Side-chain changes in an antibody Fv against a STAS/SEC14 domain-containing protein

A phenylalanine, set beside an isoleucine in a glutamine-rich helical stretch, marked the binding site on the target, a STAS/SEC14 domain-containing protein from Cytophagales. All structures and binding effects described here came from computation, not measurement.

Target sequence: MTLISTVTTFRRPDGHVFLTAERNRTEGWIHARWSGVQTLDTVRQGGLAYVQMLREEPCSKLLNDHSELVGRFTDANDWIAQVWTPQILQAGLRYFAQVLSPGIFGQMSIQDLHQRIEGVFELKMFSDVEEAKAWLRSVD

Starting Fv sequence: VH: QVQLQESGAGLVKPSETLSLTCGVAGGSIRSNAWSWIRQPPGKGLEWIGEIYYFGVANYNPSLKSRVTISVDTSKSQFSLKLSSVTAADTAVYYCARYTDDLDDGPAIDYWGQGTLVTVSS VL: DIQMTQSPSILSASVGDRVTITCRASQSILTILAWYQQKPGKAPTLVIYDASKLYSGVPSRFSGTESGTEFTLTISSLQPDDFATYYCQQLYRGPLTFGQGTKLEIK

Backbone model:
């Protein structure tokens, strides 16, 4: 059975893609793929769009994928922790699978964020996207 | 002021498992990434891998099938296991800390003293 | 994997000389490169991070530059304490590879 995925693409003003968000109805998660360098502005734009996706149609599982992310985004961590996190909790997120970027900067940004939001929901870190998917299949 | 100290057996028999522990003092193991690096006698530095406090490790692909890095935050320690060793694994083994507070770039700012592990029958 | 090719392997020089050591990355690593100094029997120590920034306590005769994928460590006036082996490391993407090293020897 082929299920219809809805894919939304987010671009900088220069046209480069910084995020794709896919609602995977077969697996029951949203797969957010971040690519390239991120700024507070791209994180806010993508993050608020994800909140809106949850408000339109609830989804308890997020596959947040940094496998193509470059550089650090630590400057956005205050906004993520203080503004975004309460909103996604209220909107029904329960299981947050984080796939780490291959770059140490992105991993260190996640380490900083993790310290701020650990214990808020079921948050688990992975270096491999297929392991993250396996975990999301195993929870309910 | 951070201090890193390697410990473990300095002599390992071929085919057995090399096992080292790094004790972290003067800093929080939760604040940084932590690495193992080795140097065969008279040769260059080889990155083995790194670990974060939440238990995710990254490995050199050339060693990945034989290496495990782990962390015990309650003891302020992280560890290296390298299985099926041969003479080629004889090296000085360093534990190391990556920066988290330098503008614009990571680097290794603290190294342990290093410990020689010899693989010999 | 990103390979770091370091040259020369051995560099002979005298006190007072200006010396340069080069690392070339096999692909772009932006400026995310560190230089380390290692003296015999000792652990390495950090000299330069982010390609060009001097680590705290390192003498100002050390400098780093980059052009594309080529990174250079320069010592403007060599001192006795500078005879050592130097390594570059890229920290842009794992595996976080080192160059093979440059041994700086007294002529």
């Amino acid at each position: 059975m082929t299920l219809i995925s809805t894919v939304t693409t987010f671009r900088r003003p220069d046209g480069h893609v910084f995020l794709t968000a896919e609602r995977n109805r077969t697996e029951g998660w949203i797969h957010a793929r971040w690519s390239g360098v991120q700024t507070l502005d791209t994180v806010r734009q993508g993050g608020l769009a994800y909140v809106q996706m949850l408000r339109e149609e609830p989804c308890s599982k997020l596959l947040n994928d940094h496998s193509e992310l470059v550089g650090r985004f630590t400057d956005a961590n205050d906004w993520i922790a203080q503004v975004w996190t309460p909103q996604i909790l209220q909107a029904g997120l329960r299981y947050f699978a984080q796939v780490l970027s291959p770059g140490i900067f992105g991993q260190m940004s996640i380490q900083d964020l993790h310290q701020r939001i650990e214990g808020v929901f079921e948050l688990k870190m992975f270096s491999d996207v297929e392991e993250a998917k396996a975990w999301l299949r195993s929870v309910d | 002021q951070v201090q890193l100290q390697e410990s473990g057996a300095g002599l390992v028999k071929p085919s057995e498992t090399l096992s080292l522990t790094c004790g972290v003092a003067g800093g929080s193991i939760r604040s940084n990434a932590w690495s193992w690096i080795r140097q065969p006698p008279g040769k260059g530095l080889e990155w083995i891998g790194e670990i974060y406090y939440f238990g995710v490790a990254n490995y050199n692909p050339s060693l990945k099938s034989r290496v495990t890095i782990s962390v015990d935050t309650s003891k302020s320690q992280f560890s290296l296991k390298l299985s099926s060793v041969t003479a080629a694994d004889t090296a000085v083994y360093y534990c190391a800390r990556y920066t988290d507070d330098l503008d614009d770039g990571p680097a290794i700012d603290y190294w342990g003293q290093g410990t020689l592990v010899t693989v010999s029958s | 994997d990103i390979q770091m090719t370091q040259s020369p392997s051995i560099l002979s020089a005298s006190v007072g000389d200006r010396v340069t050591i080069t690392c070339r990355a096999s692909q772009s690593i932006l400026t995310i490169l560190a230089w380390y100094q290692q003296k015999p029997g000792k652990a390495p120590t950090l000299v330069i991070y982010d390609a060009s920034k001097l680590y705290s306590g390192v003498p100002s005769r050390f400098s780093g530059t980059e052009s594309g994928t080529e990174f250079t460590l320069t010592i403007s006036s060599l001192q006795p304490d500078d005879f050592a082996t130097y390594y570059c490391q890229q920290l842009y993407r794992g595996p976080l590879t080192f160059g093979q090293g440059t041994k700086l020897e007294i002529k």

Binder residues carry HC (heavy chain) or LC (light chain), and unlabelled residues are the target's. Numbering runs sequentially along each chain. At the start, CDR-H1 and CDR-H2 met the target mainly between Gln107 and Met125, while CDR-H3 lay against Ile104 and Phe105. Each mutant was built from and compared with the running best, initially the starting design.

1. With HC Arg30Ser, the complex was predicted to be less stable. The CDR-H1 arginine had made a salt bridge with Glu118 and a backbone hydrogen bond to Gln115. The mutant could not be placed reliably, but a short, uncharged serine would be unable to keep that bridge.

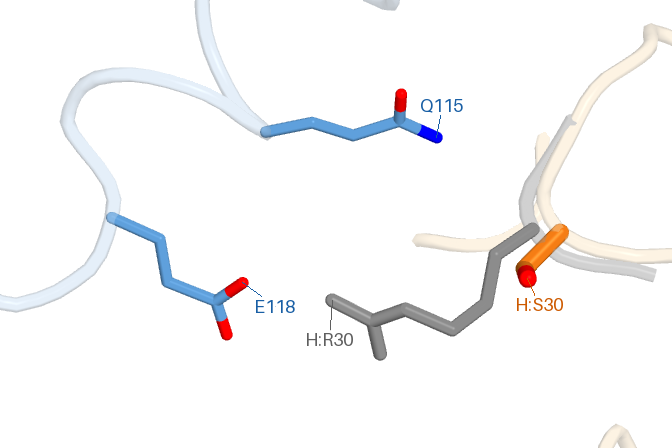
HC Arg30Ser is shown with Gln115 and Glu118, with the old side chain gray, the new one orange and target residues blue. Throughout, dashed lines are the polar contacts of just the one model drawn; the text goes by what most predictions agree on, which may be fewer bonds.

2. The HC Asn32Asp change was neutral with respect to predicted affinity and was not kept. A backbone hydrogen bond from CDR-H1 to Gln111 gave way to glancing contact with Met108 and Gln111. The binder shifted, HC Pro106 left Ile104, and HC Asp100 formed a salt bridge with Arg72, so losses and gains may have cancelled.

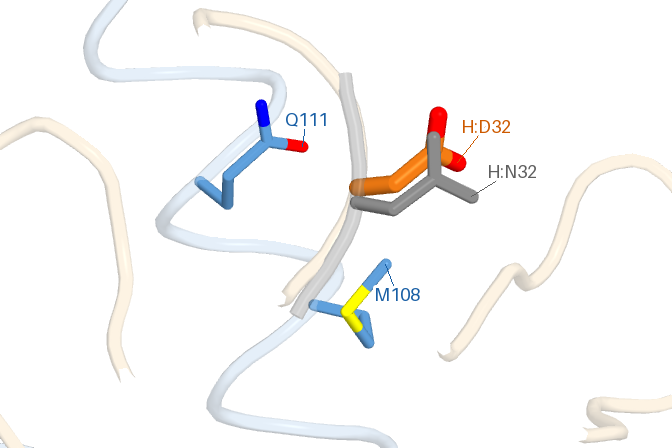
HC Asn32Asp is shown with Met108 and Gln111.

3. Modeling suggested that, upon HC Phe54Trp, the binder lost much of its affinity. The CDR-H2 phenylalanine had nestled against Gln111, His114 and Met125. No dependable arrangement emerged for the mutant, possibly because the larger indole did not fit that space.

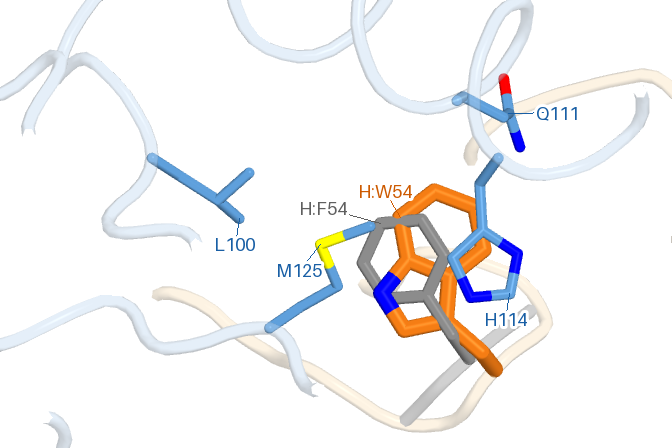
HC Phe54Trp is laid onto the earlier pose, beside Leu100, Gln111, His114 and Met125.

4. Once the binder acquired HC Asp104Tyr, the modelled complex was about as stable as before. The CDR-H3 aspartate had only grazed Arg72 and Phe105, and the tyrosine grazed Arg72 alone. The ring apparently found little to cover, and the running best stood.

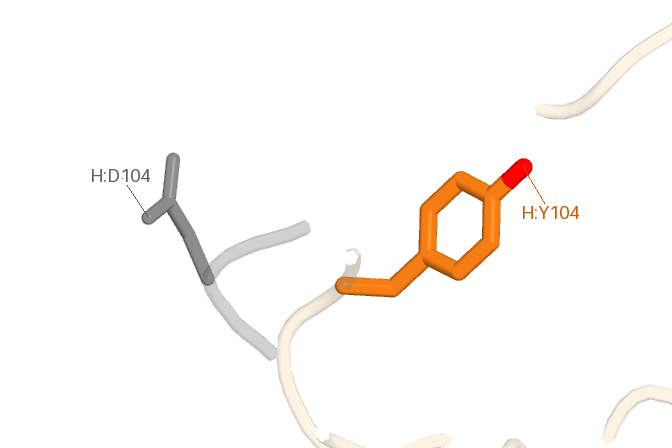
HC Asp104Tyr is shown with the old binder laid onto the new pose and no target residue near enough to draw.

5. The HC Arg30His change sharply reduced predicted affinity and left the binder's placement uncertain. Histidine, like serine, is shorter than arginine and usually uncharged. Both results suggested that pairing with Glu118 called for reach and positive charge.

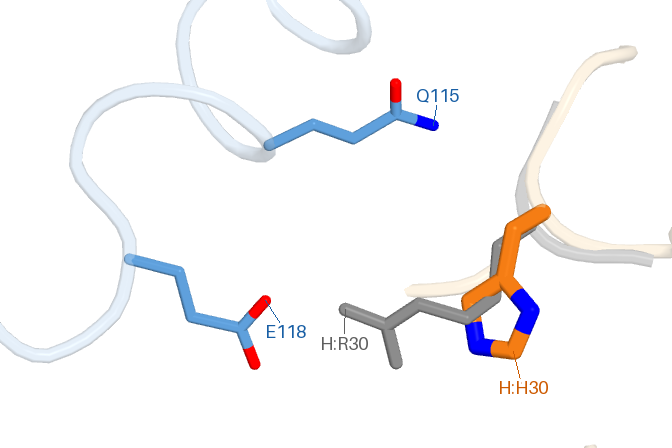
HC Arg30His is shown with Gln115 and Glu118.

6. Modeling suggested that, upon LC Tyr92Met, the binder retained its affinity. The CDR-L3 tyrosine had brushed Val70, Gly103 and Ile104, and methionine still brushed the latter two. The position seemed peripheral, and tyrosine stayed.

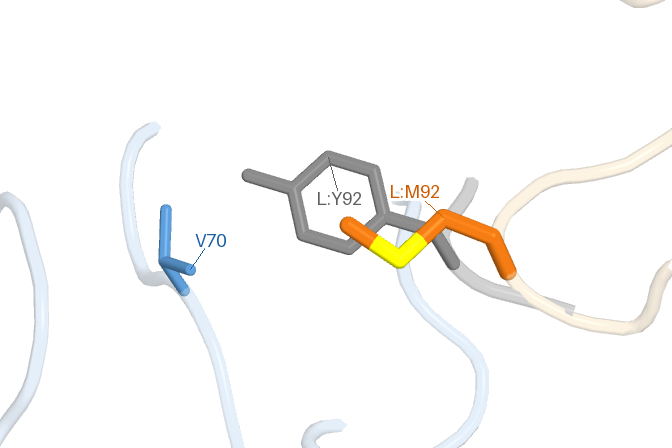
LC Tyr92Met is shown with Val70.

7. With HC Gly105Tyr, the complex was expected to be less stable. The CDR-H3 glycine had skimmed Phe105, and the much larger tyrosine added only faint contact with Arg72. The contacts did not explain the loss, though the loop may have needed glycine's flexibility.

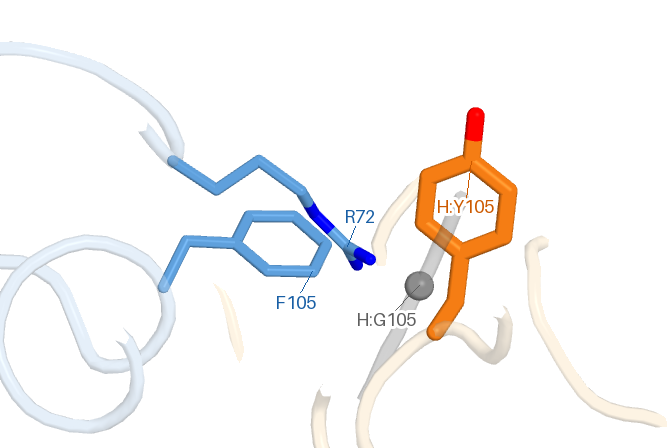
HC Gly105Tyr is shown with the target's Arg72 and Phe105.

8. The HC Tyr53Phe change greatly reduced computed affinity. The CDR-H2 tyrosine had rested against Gln111, His114 and Gln115 and hydrogen-bonded to His114, whereas the mutant had no convincing binding mode. Since only the hydroxyl was removed, its hydrogen bonding was probably important.

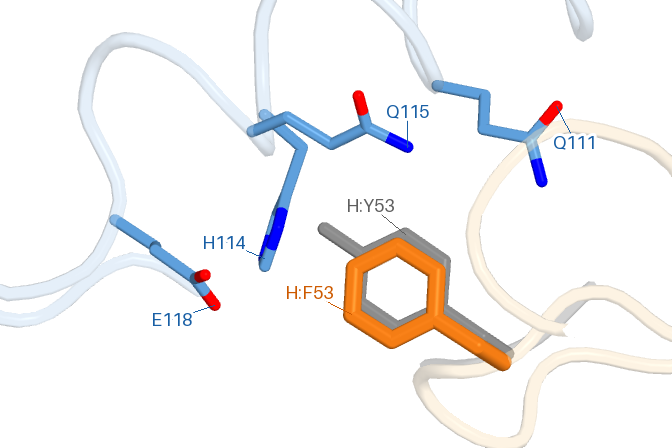
HC Tyr53Phe is laid onto the earlier pose, beside Gln111, His114, Gln115 and Glu118.

9. Upon HC Asp104Gln, the binder kept about the same modelled affinity. The faint contacts with Arg72 and Phe105 disappeared, and nothing lasting replaced them. As with tyrosine, removing the charge seemed to cost little in this background, and the change was not kept.

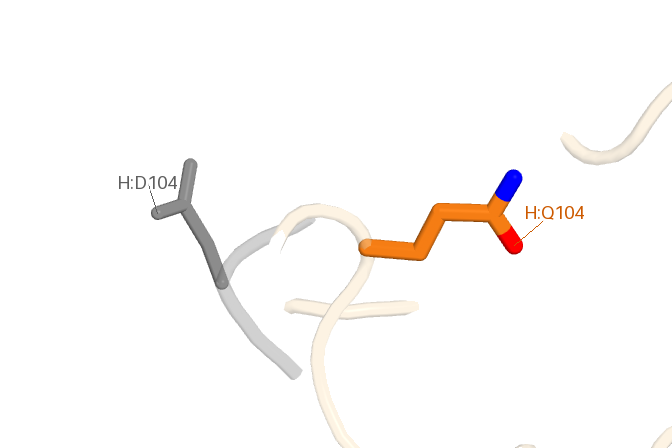
HC Asp104Gln is shown with the old binder laid onto the new pose and no target residue within drawing range.

10. With HC Ser31Arg, the complex was predicted to be more stable, and this mutant became the running best. Both side chains made only marginal contact with Gln111 and Gln115, which left the gain unexplained. Extra positive charge in CDR-H1 may have attracted Glu118 from a distance.

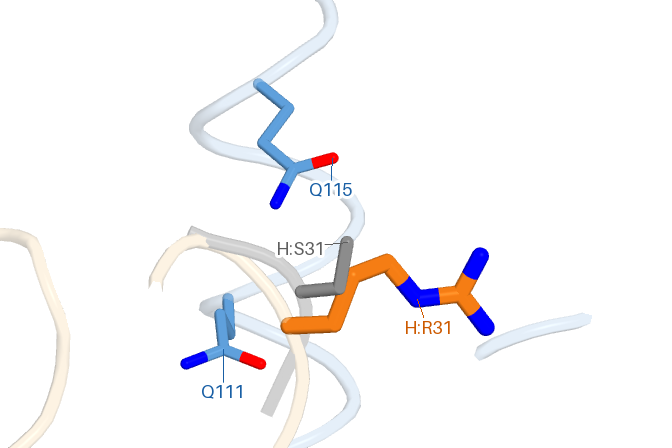
HC Ser31Arg is shown with Gln111 and Gln115.

11. The HC Gly105Met change reduced predicted affinity by a wide margin. Where glycine had skimmed Phe105, methionine skimmed Arg72 as well. HC Asp104 gained a backbone hydrogen bond to Arg72, but HC Phe54 lost contact with Leu100. Together with the tyrosine result, this suggested that bulk here disturbed how the binder sat.

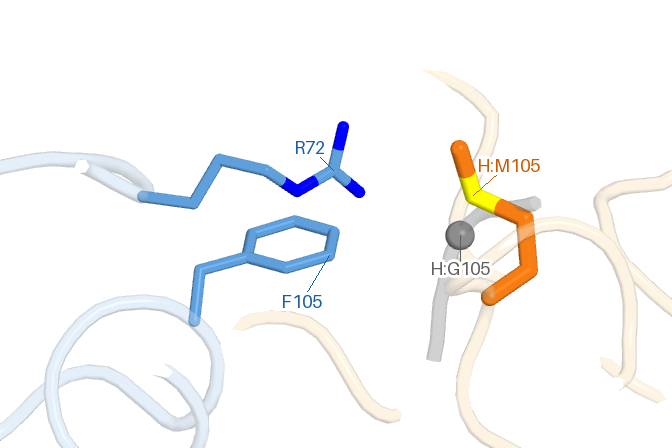
HC Gly105Met is shown with the target's Arg72 and Phe105.

12. Modeling suggested that, upon HC Tyr98Leu, the binder gained affinity, and the change was carried forward. Leucine kept this CDR-H3 position against Ile104. LC Leu96 joined it there as HC Pro106 withdrew, and HC Asp100 formed a salt bridge with Arg72. That bridge had also appeared in mutant 2 without a net gain, so a better fit around Ile104 was a plausible cause.

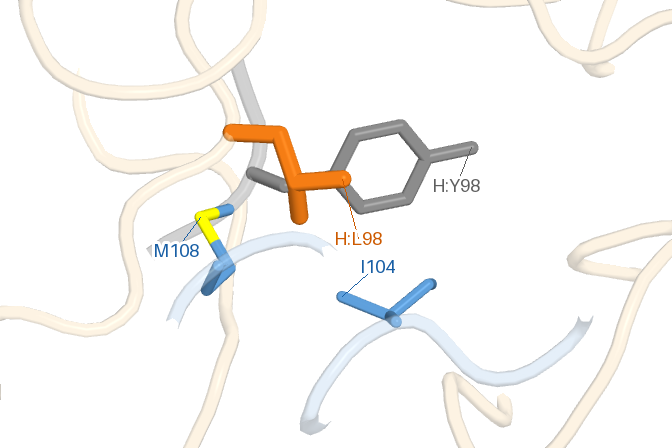
HC Tyr98Leu is shown with Ile104 and Met108.

13. Once the binder acquired HC Pro106Ile, the modelled complex was more stable, giving a new running best. The CDR-H3 proline had been left against Phe105 alone, whereas isoleucine engaged both Ile104 and Phe105. Its branched hydrocarbon side chain probably buried more of this hydrophobic pair.

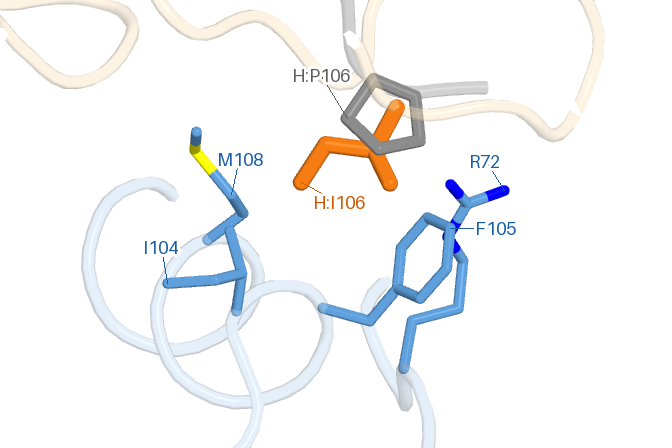
HC Pro106Ile is shown with Arg72, Ile104, Phe105 and Met108.

14. The HC Tyr53His change reduced predicted affinity. Tyrosine had lain against Gln111, His114 and Gln115, hydrogen-bonding to His114 and the Gln115 backbone. Histidine held no persistent contact, and the binder sat differently. Although it can hydrogen-bond, it presumably could not reach as far as the tyrosine hydroxyl.

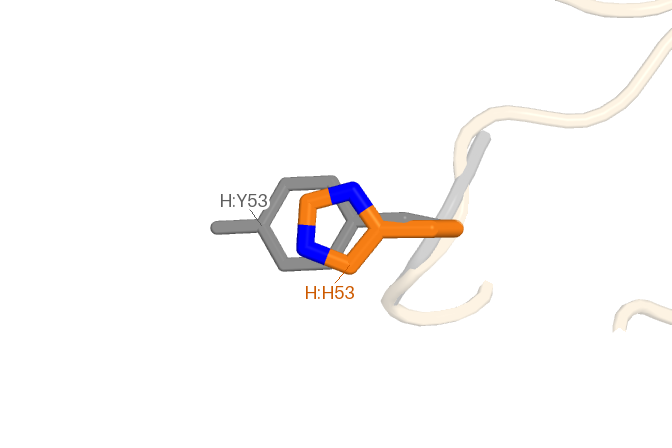
HC Tyr53His is shown with the old binder laid onto the new pose and no target residue near enough to draw.

15. Modeling suggested that, upon LC Leu96Phe, the binder lost affinity. Both side chains pressed against Ile104 from CDR-L3, but HC Asp100 no longer met Phe105 in the mutant. The larger ring may have crowded CDR-H3.

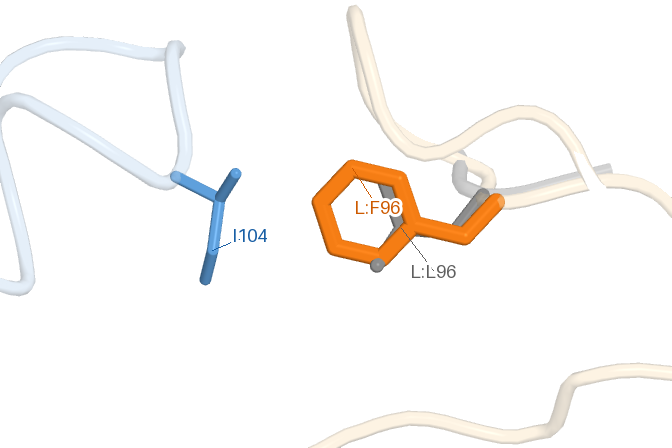
LC Leu96Phe is shown with Ile104.

16. With HC Tyr52Leu, the complex was predicted to be less stable. This CDR-H2 position still met Gln107 and Gln111 but lost Met108 and its hydrogen bond to Gln107, while LC Leu96 came away from Ile104. HC Tyr53 gained a backbone hydrogen bond to Gln111 and HC Phe54 reached Ile110, apparently too little to compensate.

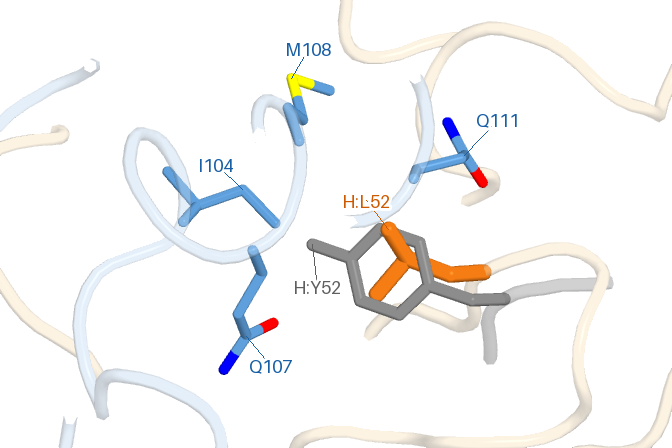
HC Tyr52Leu is shown with Ile104, Gln107, Met108 and Gln111.

The best design overall was mutant 13, carrying HC Ser31Arg + HC Tyr98Leu + HC Pro106Ile. It was predicted to bind far better than the start, with a confidently modelled interface.

Final Fv sequence: VH: QVQLQESGAGLVKPSETLSLTCGVAGGSIRRNAWSWIRQPPGKGLEWIGEIYYFGVANYNPSLKSRVTISVDTSKSQFSLKLSSVTAADTAVYYCARLTDDLDDGIAIDYWGQGTLVTVSS VL: DIQMTQSPSILSASVGDRVTITCRASQSILTILAWYQQKPGKAPTLVIYDASKLYSGVPSRFSGTESGTEFTLTISSLQPDDFATYYCQQLYRGPLTFGQGTKLEIK

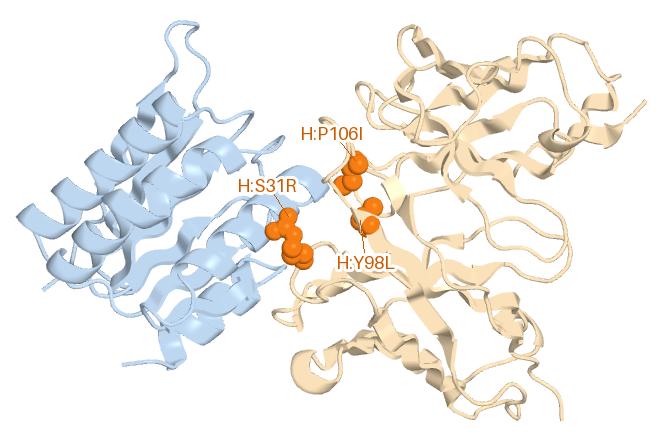
The whole final complex is shown with the target pale blue, the binder pale orange and the side chains that differ from the start as orange spheres.

Around the target's Ile104, Phe105 and Met108, the predictions favored branched aliphatic side chains: HC Leu98, HC Ile106 and LC Leu96, accompanied by LC Ile32. Along the polar part of the site, they favored HC Tyr52 hydrogen-bonding to Gln107, HC Tyr53 hydrogen-bonding to His114, and the long, positive HC Arg30 pairing with Glu118. HC Phe54 suited the surface by Leu100 and Met125, and HC Arg31 was preferred without an evident contact to explain it.

HC Asn32, HC Asp104 and LC Tyr92 tolerated the changes tried, although HC Asp104 bridged to Arg72 in the final model and might be less forgiving there. The predictions argued against adding bulk at HC Gly105, enlarging HC Phe54 or LC Leu96, shortening HC Arg30, or giving up the hydroxyl-bearing rings of HC Tyr52 and HC Tyr53.